# Fitting a nanobody to a DUF4258 domain

The site on this DUF4258 domain-containing protein from a Candidatus Woesearchaeota archaeon poses a problem of mixed chemistry. Hydrophobic side chains lie among glutamates and lysine on short helices, beside a stretch of accessible backbone. A binder has to cover the greasy parts without stranding the polar groups.

Target sequence: MEIIFTIHAELRLKRRKILPEEVMDAVKYPEKTIKKQGKYYYQKKLNRGMIEIVCEKTENSLNIITVYWL

Starting nanobody (VHH): QVQLVESVGGLVQPGDSLRLSCAASGPRPSNWPMAWFRQVPGKEREFVSHIFFAGGTLYADSVEGRFTISRDSAKRTVYLQMNTLAPEDTAAYYCAALKSDRYSFNARSSYGSWGQGTLVTVSS

Here is the predicted structure of the unmutated complex.
């Protein structure tokens, strides 16, 4: 399963002060996973708050759409 | 069209440090995402480190904590600081530039431009 970033998505990470390594950890070892309307929502607790990763999943890839604080 | 030129590598002792540089030229932004890969003879190129457009970084597990990727956008140059070198770090090191703005950061297939490679030898 490849994890796909875009430059647009990484700029959102920067603005929201979320590290790429935290995104990787959250999608690999989520504390909660929600599937809704064809998208996957991965939740992960960090030391400084909880994040949610919104992804579109294909057979071979996990496409990062957005990331934000809960 | 992107051209990448790596610095000269070297022969070092275990525990030494070495800094590689990669100068980029061509029609891409100075902060375009870049990576380092390495290759031991007889093996495939393996991911070492990546620097994102916005400056974030990721590392292979085998080098995390010892290697640091960084960028000087004014010089259009990416660096790899290699500390605490060990014989298993002996390889040809290649810098690479992404071919598009949608990518898998550690997959060779995401990179379209490559340097010529520079040999780093850590004596055993």
């Amino acid at each position: 399963m490849e994890i796909i970033f875009t430059i647009h998505a990484e700029l959102r990470l920067k603005r929201r002060k979320i590290l790429p390594e935290e995104v990787m950890d959250a999608v690999k070892y989520p504390e909660k996973t929600i599937k809704k309307q064809g998208k996957y929502y991965y939740q992960k607790k960090l030391n400084r708050g909880m994040i949610e990763i919104v992804c579109e999943k294909t057979e071979n890839s996990l496409n990062i759409i957005t990331v934000y604080w809960l | 069209q992107v051209q990448l030129v790596e610095s000269v590598g070297g022969l070092v002792q275990p525990g030494d440090s070495l800094r590689l540089s990669c100068a980029a030229s061509g029609p891409r932004p100075s902060n375009w995402p870049m990576a380092w890969f390495r290759q031991v003879p007889g093996k495939e190129r393996e991911f070492v480190s990546h620097i994102f457009f916005a400056g974030g970084t990721l590392y292979a597990d085998s080098v995390e904590g010892r290697f640091t990727i960084s960028r000087d956008s004014a010089k259009r140059t990416v660096y790899l600081q290699m500390n605490t070198l060990a014989p298993e770090d002996t390889a040809a090191y290649y810098c690479a530039a992404l071919k598009s703005d949608r990518y898998s950061f550690n997959a060779r297939s995401s990179y379209g431009s490559w340097g010529q490679g520079t040999l780093v030898t850590v004596s055993s």

Residues are numbered sequentially along each chain, without an antibody numbering scheme. All structures and outcomes here are model predictions, so experiments might show different effects on binding. Each variant is built on the current lead, the best design so far, and compared with it.

## Around the target's Glu10 helix

The first variant makes the change Gly56Phe in CDR2, where the glycine only grazes target Pro20. It scores above the starting design and becomes the current lead. The ring lies against target Leu13, Lys14, Leu19 and Pro20, although binder Leu58 loses its contact with Pro20. The likely gain is the burial of a hydrophobic patch that glycine leaves open.

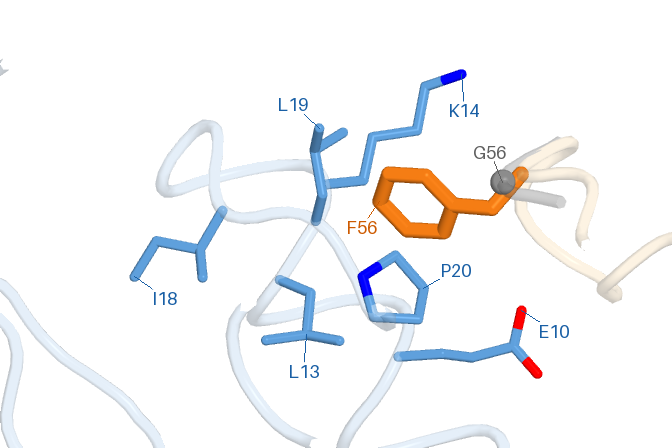
Gly56Phe near target Leu13, Lys14, Leu19 and Pro20, with the old side chain gray, the new one orange and target residues blue. Throughout, dashed lines are the polar contacts of just the one model drawn; the text counts only contacts that most of the models share.

Next come Phe52Tyr in CDR2 and Asp101Trp in CDR3. Phe52 rests on target Glu10 and Pro20, while Asp101 touches target Ile7 and shares a backbone hydrogen bond with it. The pair scores far below the lead, and no reliable bound arrangement emerges. Both changes add bulk and may crowd the interface, but either could be responsible.

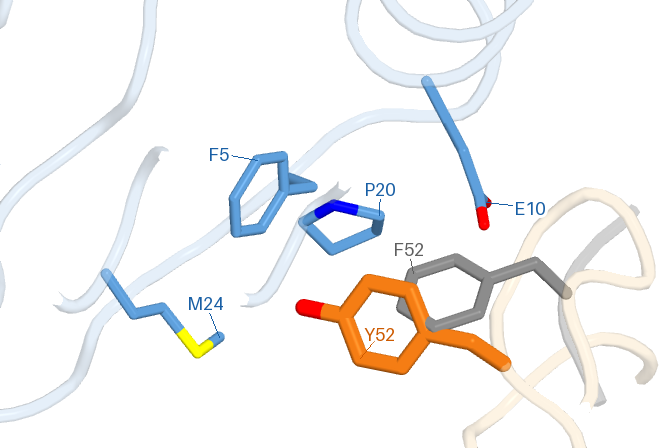
Phe52Tyr beside target Phe5, Glu10, Pro20 and Met24.

Another variant combines Ala54Tyr with Ala107Ser. Ala54 in CDR2 contacts target Glu10 and Lys14, with backbone hydrogen bonds to both, and Ala107 in CDR3 brushes target Glu2. This design is superior by the score, and both changes are kept.

Tyr54 retains the bond to Glu10 and extends its packing to target Leu11, while Ser107 hydrogen-bonds to Glu2. Nearby, binder Phe56 gains contact with Glu10, Phe53 leaves Leu11, and Tyr103 loses its bond to Glu10. Broader coverage of the helix is a plausible benefit, though the two changes cannot be credited separately.

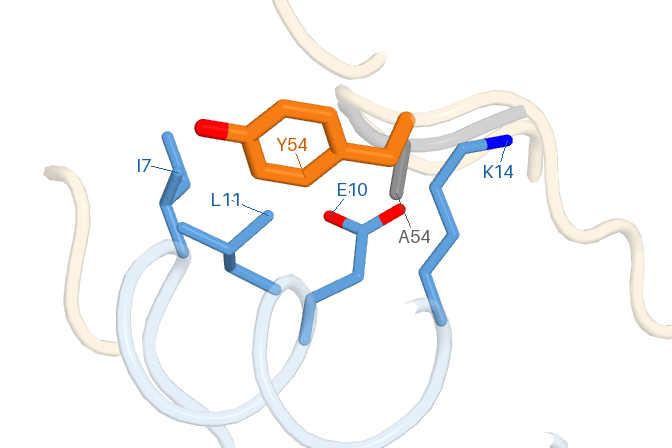
Ala54Tyr with target Ile7, Glu10, Leu11 and Lys14.

Phe53His alters a CDR2 ring that sits on target Ile7 and whose backbone bonds to target Glu10. The variant scores below the lead. Histidine keeps both interactions, so the contacts alone do not explain the drop. A smaller, more polar ring is probably a poorer partner for isoleucine.

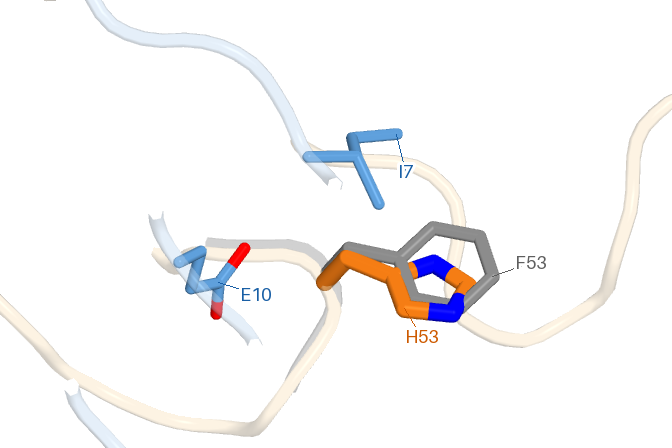
Phe53His next to target Ile7 and Glu10.

Asp101Phe replaces the CDR3 aspartate that touches target Ile7 and bonds to its backbone. By the score, the result is inferior. Both interactions survive, and binder Tyr54 also reaches Ile7, leaving no clear cause in the contacts. A hydrophobic neighbor does not automatically call for an aromatic ring.

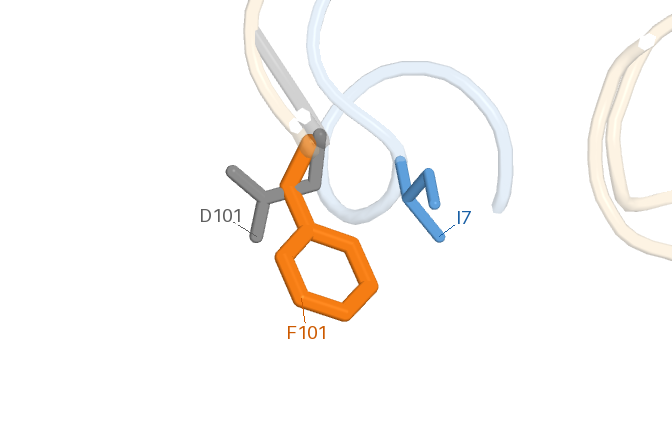
Asp101Phe beside target Ile7.

## CDR2 near target Leu19 and Pro20

Binder Phe56 now spans target Glu10, Leu13, Lys14, Leu19 and Pro20. With Phe56Asn, the design scores below the lead. Asparagine reaches only Pro20, and its short polar side chain presumably leaves the leucines uncovered.

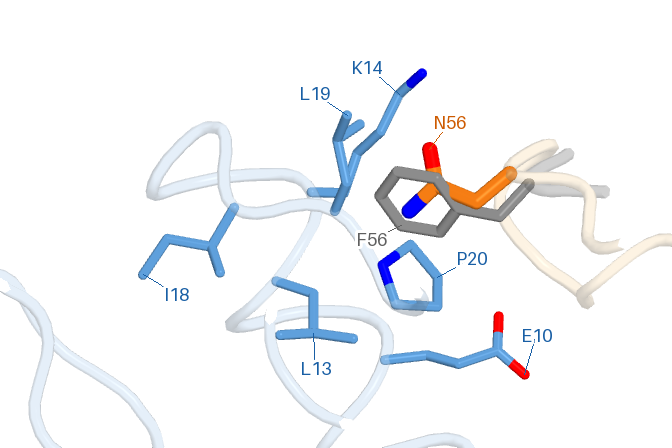
Phe56Asn among target Glu10, Leu13, Lys14, Leu19 and Pro20.

Phe56Tyr adds just a hydroxyl to the ring that covers those same five residues. It is far inferior by the score. Tyrosine keeps Leu19 and Pro20 and hydrogen-bonds to target Glu21, but gives up Glu10, Leu13 and Lys14. Binder Phe52 and Leu58 also lose packing, while Tyr103 regains its bond to Glu10. The hydroxyl seems to draw the ring out of its hydrophobic seat, at a cost the new bonds do not repay.

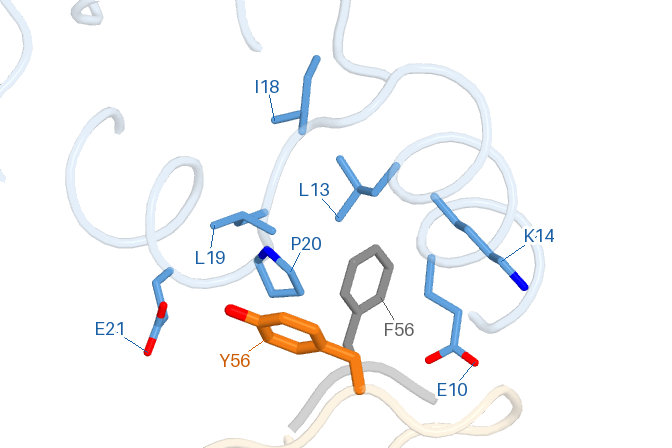
Phe56Tyr with target Leu13, Lys14, Leu19, Pro20 and Glu21.

Next door, Thr57Tyr enlarges a binder residue that scarcely meets target Glu21. The variant scores about level with the lead and is not adopted. Tyrosine makes equally little contact, suggesting that this side chain points away from the site.

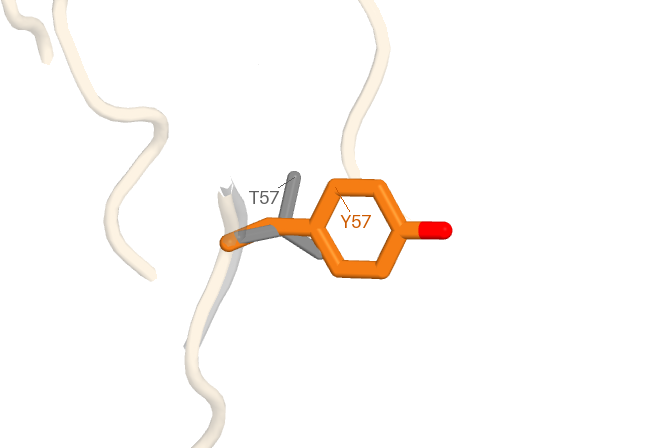
Thr57Tyr, with no target residue close enough to be drawn.

## CDR3 and the adjoining CDR2 surface

Phe53His returns, this time with Tyr103Leu. Phe53 contacts target Ile7 and Glu10, while Tyr103 in CDR3 lies against target Phe5 and Thr6 and pairs with the Phe5 backbone. The combination scores far below the lead, and the model cannot place it on the target with confidence. Since Phe53His alone costs less, losing the tyrosine probably adds to the damage.

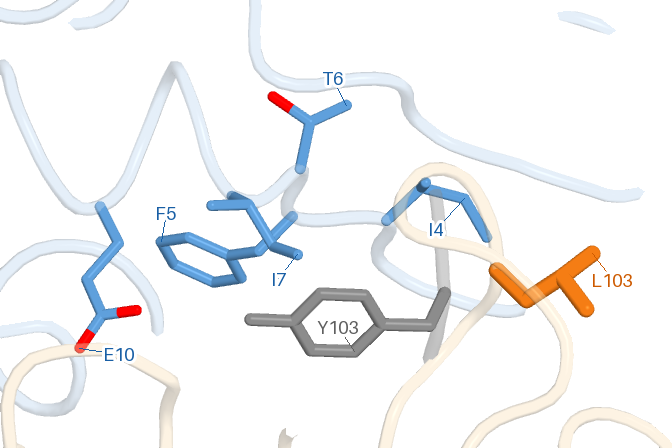
Tyr103Leu near target Ile4, Phe5, Thr6, Ile7 and Glu10.

Tyr103Ser and Ser104Thr together alter that tyrosine on target Phe5 and Thr6 and the neighboring serine, which touches target Glu2. Here the design is much inferior by the score. Thr104 adds a hydrogen bond to the backbone of target Ile3, but Ser103 only skims target Ile4. The backbone bonds from binder 103 to Phe5 and from binder 101 to Ile7 both disappear. The loop appears to slip out of register, though neither change is tested alone.

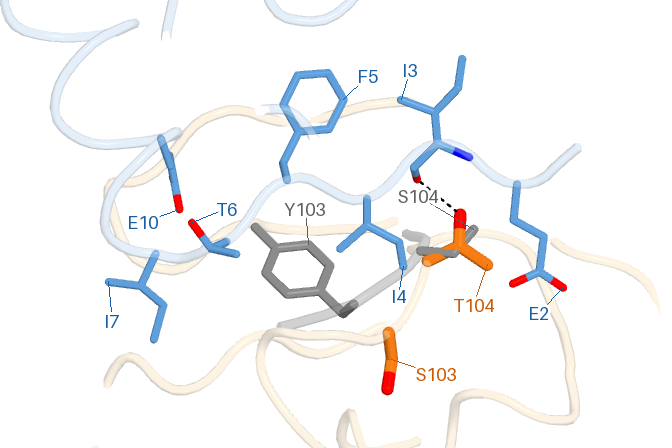
Tyr103Ser and Ser104Thr along the target stretch from Glu2 to Ile7, with Glu10.

In CDR2, Leu58Arg puts a positive charge where leucine meets target Pro20 and Glu21. This variant scores below the lead. Arginine forms a salt bridge with Glu21 but leaves Pro20, and binder Phe52 loses contact with target Phe5. A salt bridge at the surface competes with water, and it may be too weak to offset a long, charged side chain disturbing nearby packing.

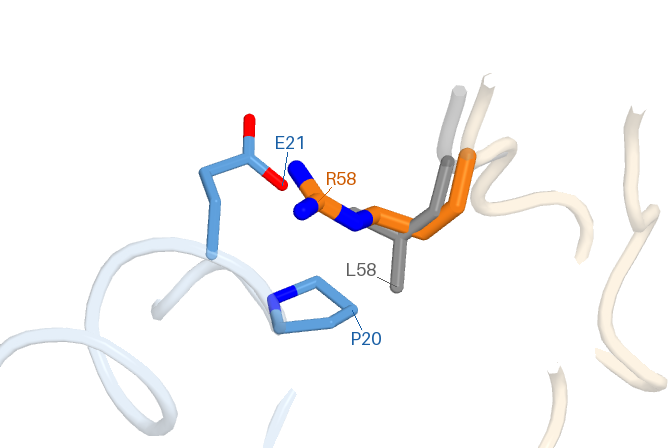
Leu58Arg facing target Pro20 and Glu21.

Arg102Lys changes a CDR3 residue that lies across target Ile4 and Thr6 and hydrogen-bonds to target Asn63. The score is essentially unchanged, so arginine stays. Lysine preserves the packing without the hydrogen bond, which suggests that the bond contributes little.

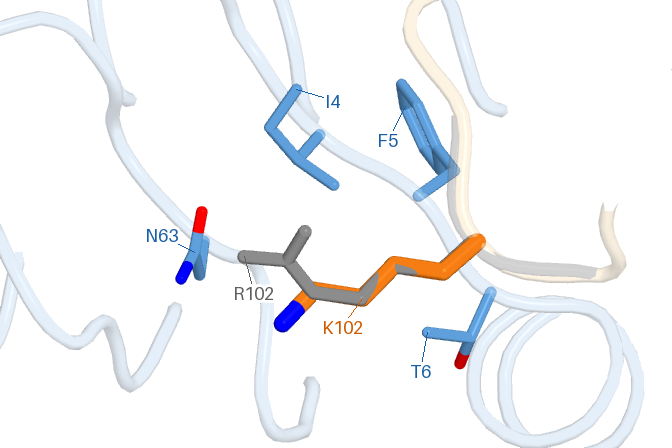
Arg102Lys with target Ile4, Phe5, Thr6 and Asn63.

Leu98Val shortens a CDR3 residue with no persistent target contact. It scores above the lead and takes its place. Valine makes no lasting contact either, and binder Tyr103 actually loses its packing against target Phe5 and Thr6 while keeping its backbone bond. The contacts do not explain the gain, which may come from the way the loop is supported.

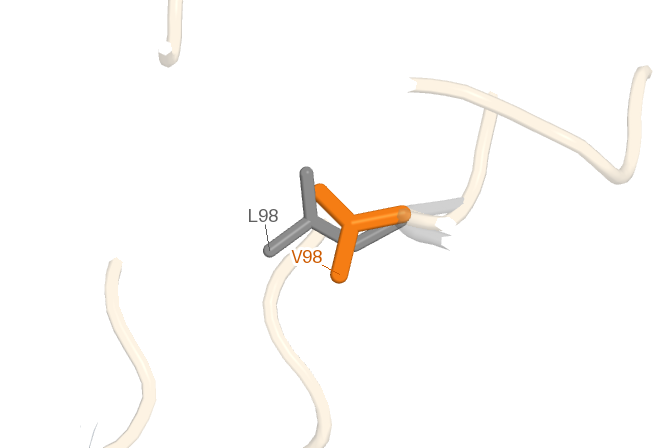
Leu98Val, with no target residue near enough to be shown.

## Across the three binding loops

One variant pairs Phe56Gly with Tyr103Val. Phe56 covers the target patch around Leu13 and Leu19, and Tyr103 holds the backbone bond to target Phe5. The design scores far below the lead. Val103 keeps that bond, but Gly56 only grazes target Glu10 and Pro20, and binder Pro33 and Arg102 each lose a contact. Uncovering the patch probably explains part of the drop, while the share due to valine is unknown.

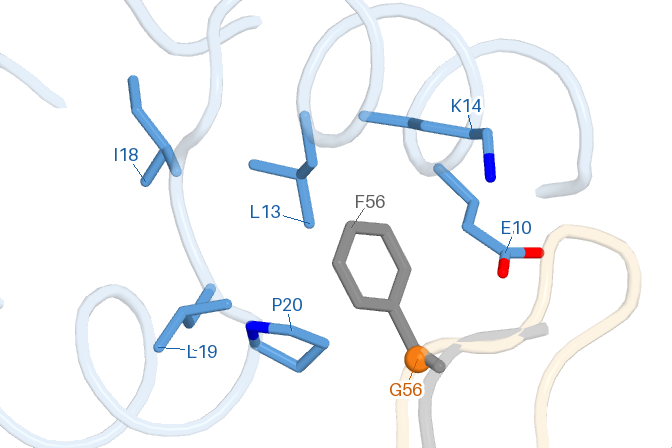
Phe56Gly among target Glu10, Leu13, Lys14, Leu19 and Pro20.

Arg28Leu is next, together with Leu58Val. Arg28 in CDR1 has no stable contact with the target, and Leu58 touches target Pro20 and Glu21. The pair proves superior by the score and becomes the current lead. Leu28 also stays clear of the target, Val58 touches only Glu21, and binder Ser104 gains a hydrogen bond to the backbone of target Ile3. A subtle reseating of the loops could be the reason, but it cannot be assigned to either change.

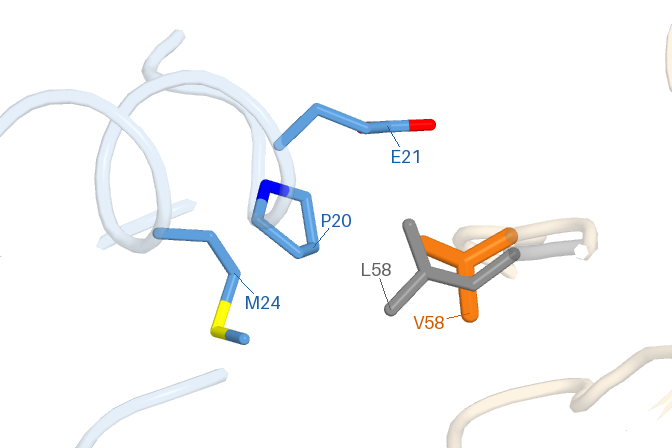
Leu58Val beside target Pro20, Glu21 and Met24.

Ser107Phe removes the binder hydroxyl that bonds to target Glu2. The variant scores on a par with the lead, which keeps its serine. Phenylalanine rests against Glu2 instead, so this edge of the site seems to accept either kind of contact.

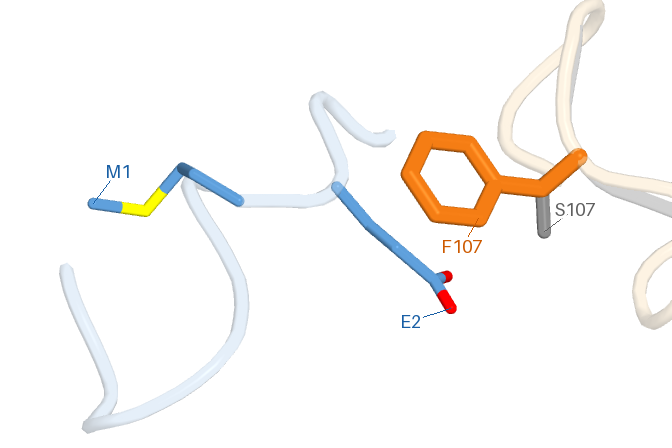
Ser107Phe near target Met1 and Glu2.

Phe56Ile puts a branched aliphatic group in place of the ring on target Glu10, Leu13, Lys14, Leu19 and Pro20. The score ranks it as inferior. Isoleucine keeps four of these partners but misses Leu19, and binder Trp32 and Pro33 come off target Ile7, although CDR2 gains backbone hydrogen bonds. The patch apparently needs the reach and flat shape of phenylalanine as well as its hydrophobicity.

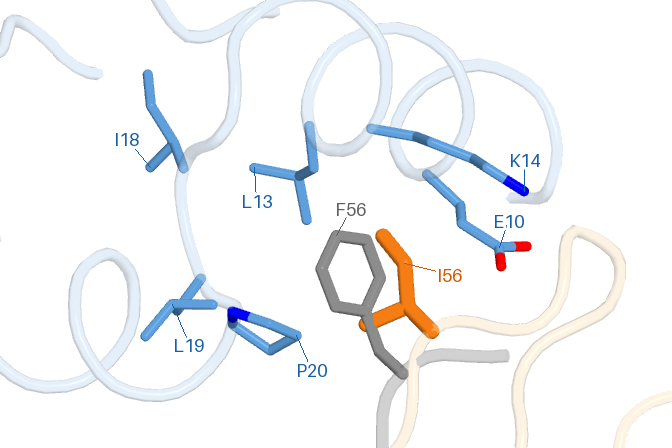
Phe56Ile with target Glu10, Leu13, Lys14, Leu19 and Pro20.

Asp101Lys reverses the charge of the binder residue that touches target Ile7 and pairs with its backbone. The two designs score about the same, and aspartate is retained. Lysine keeps both interactions, and binder Gly55 gains a backbone bond to target Glu10. Given the earlier phenylalanine result, this position seems to tolerate either charge better than a bulky ring.

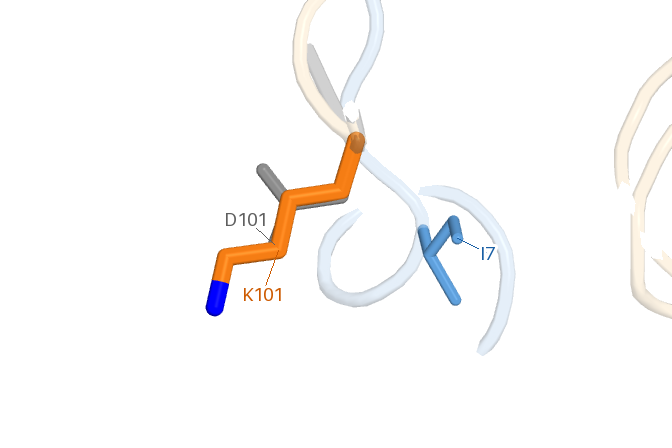
Asp101Lys beside target Ile7.

Tyr54Leu comes with Tyr103Arg. Tyr54 covers target Ile7, Glu10, Leu11 and Lys14, and Tyr103 pairs with the backbone of target Phe5. This variant scores far below the lead. Arg103 keeps the backbone bond and adds a salt bridge to Glu10, while Leu54 keeps most of the helix contacts. However, binder residues 32, 33 and 54 all lose Ile7, and Ser104 loses its bond to target Ile3. These losses probably outweigh the new charge pair, whichever change causes them.

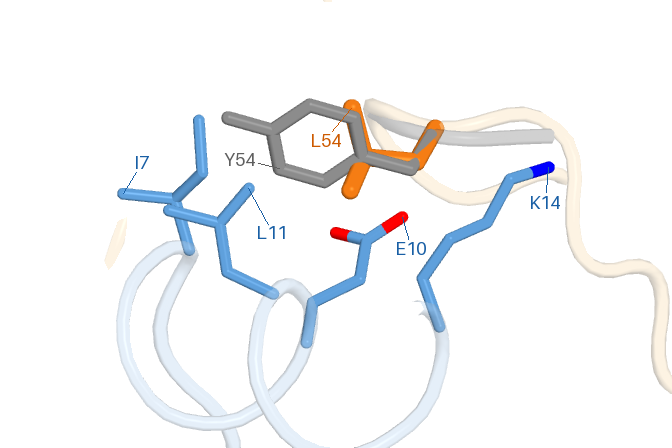
Tyr54Leu with target Ile7, Glu10, Leu11 and Lys14.

## The complex as a whole

The best design overall carries Arg28Leu, Ala54Tyr, Gly56Phe, Leu58Val, Leu98Val and Ala107Ser. It scores far above the starting nanobody, and its interface is predicted with confidence.

Final sequence: QVQLVESVGGLVQPGDSLRLSCAASGPLPSNWPMAWFRQVPGKEREFVSHIFFYGFTVYADSVEGRFTISRDSAKRTVYLQMNTLAPEDTAAYYCAAVKSDRYSFNSRSSYGSWGQGTLVTVSS

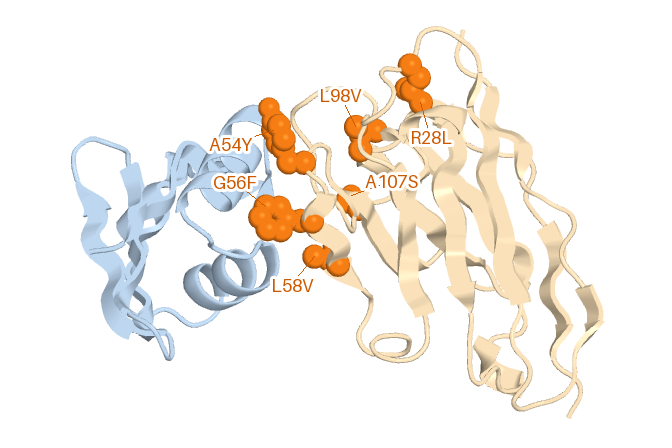
The whole final complex, with the target pale blue, the binder pale orange and the side chains that differ from the start as orange spheres.

## What this target wants from a binder

The predictions favor an aromatic CDR2 over the target helices. The clearest preference is for phenylalanine at binder position 56, covering target Leu13, Leu19 and Pro20 along with Glu10 and Lys14. Smaller residues do worse there, and so does tyrosine. Binder Phe53 is preferred to histidine against target Ile7, which Trp32 and Pro33 also cover. Phe52 and Tyr54 complete the cluster around target Glu10, though the evidence for them comes from paired changes.

In CDR3, the favored designs keep backbone hydrogen bonds from binder 101 to target Ile7 and from binder 103 to target Phe5, with Phe105 against target Phe5 and Met24. Tyr103 is best left in place, since every variant replacing it scores far lower, albeit always alongside a second change. Valine is favored over leucine at binder 98, while positions 57, 102 and 107 accept the alternatives tried.

The predictions argue against a bulky ring at binder 101, arginine at 58, and new hydrogen bonds or salt bridges bought at the expense of hydrophobic packing.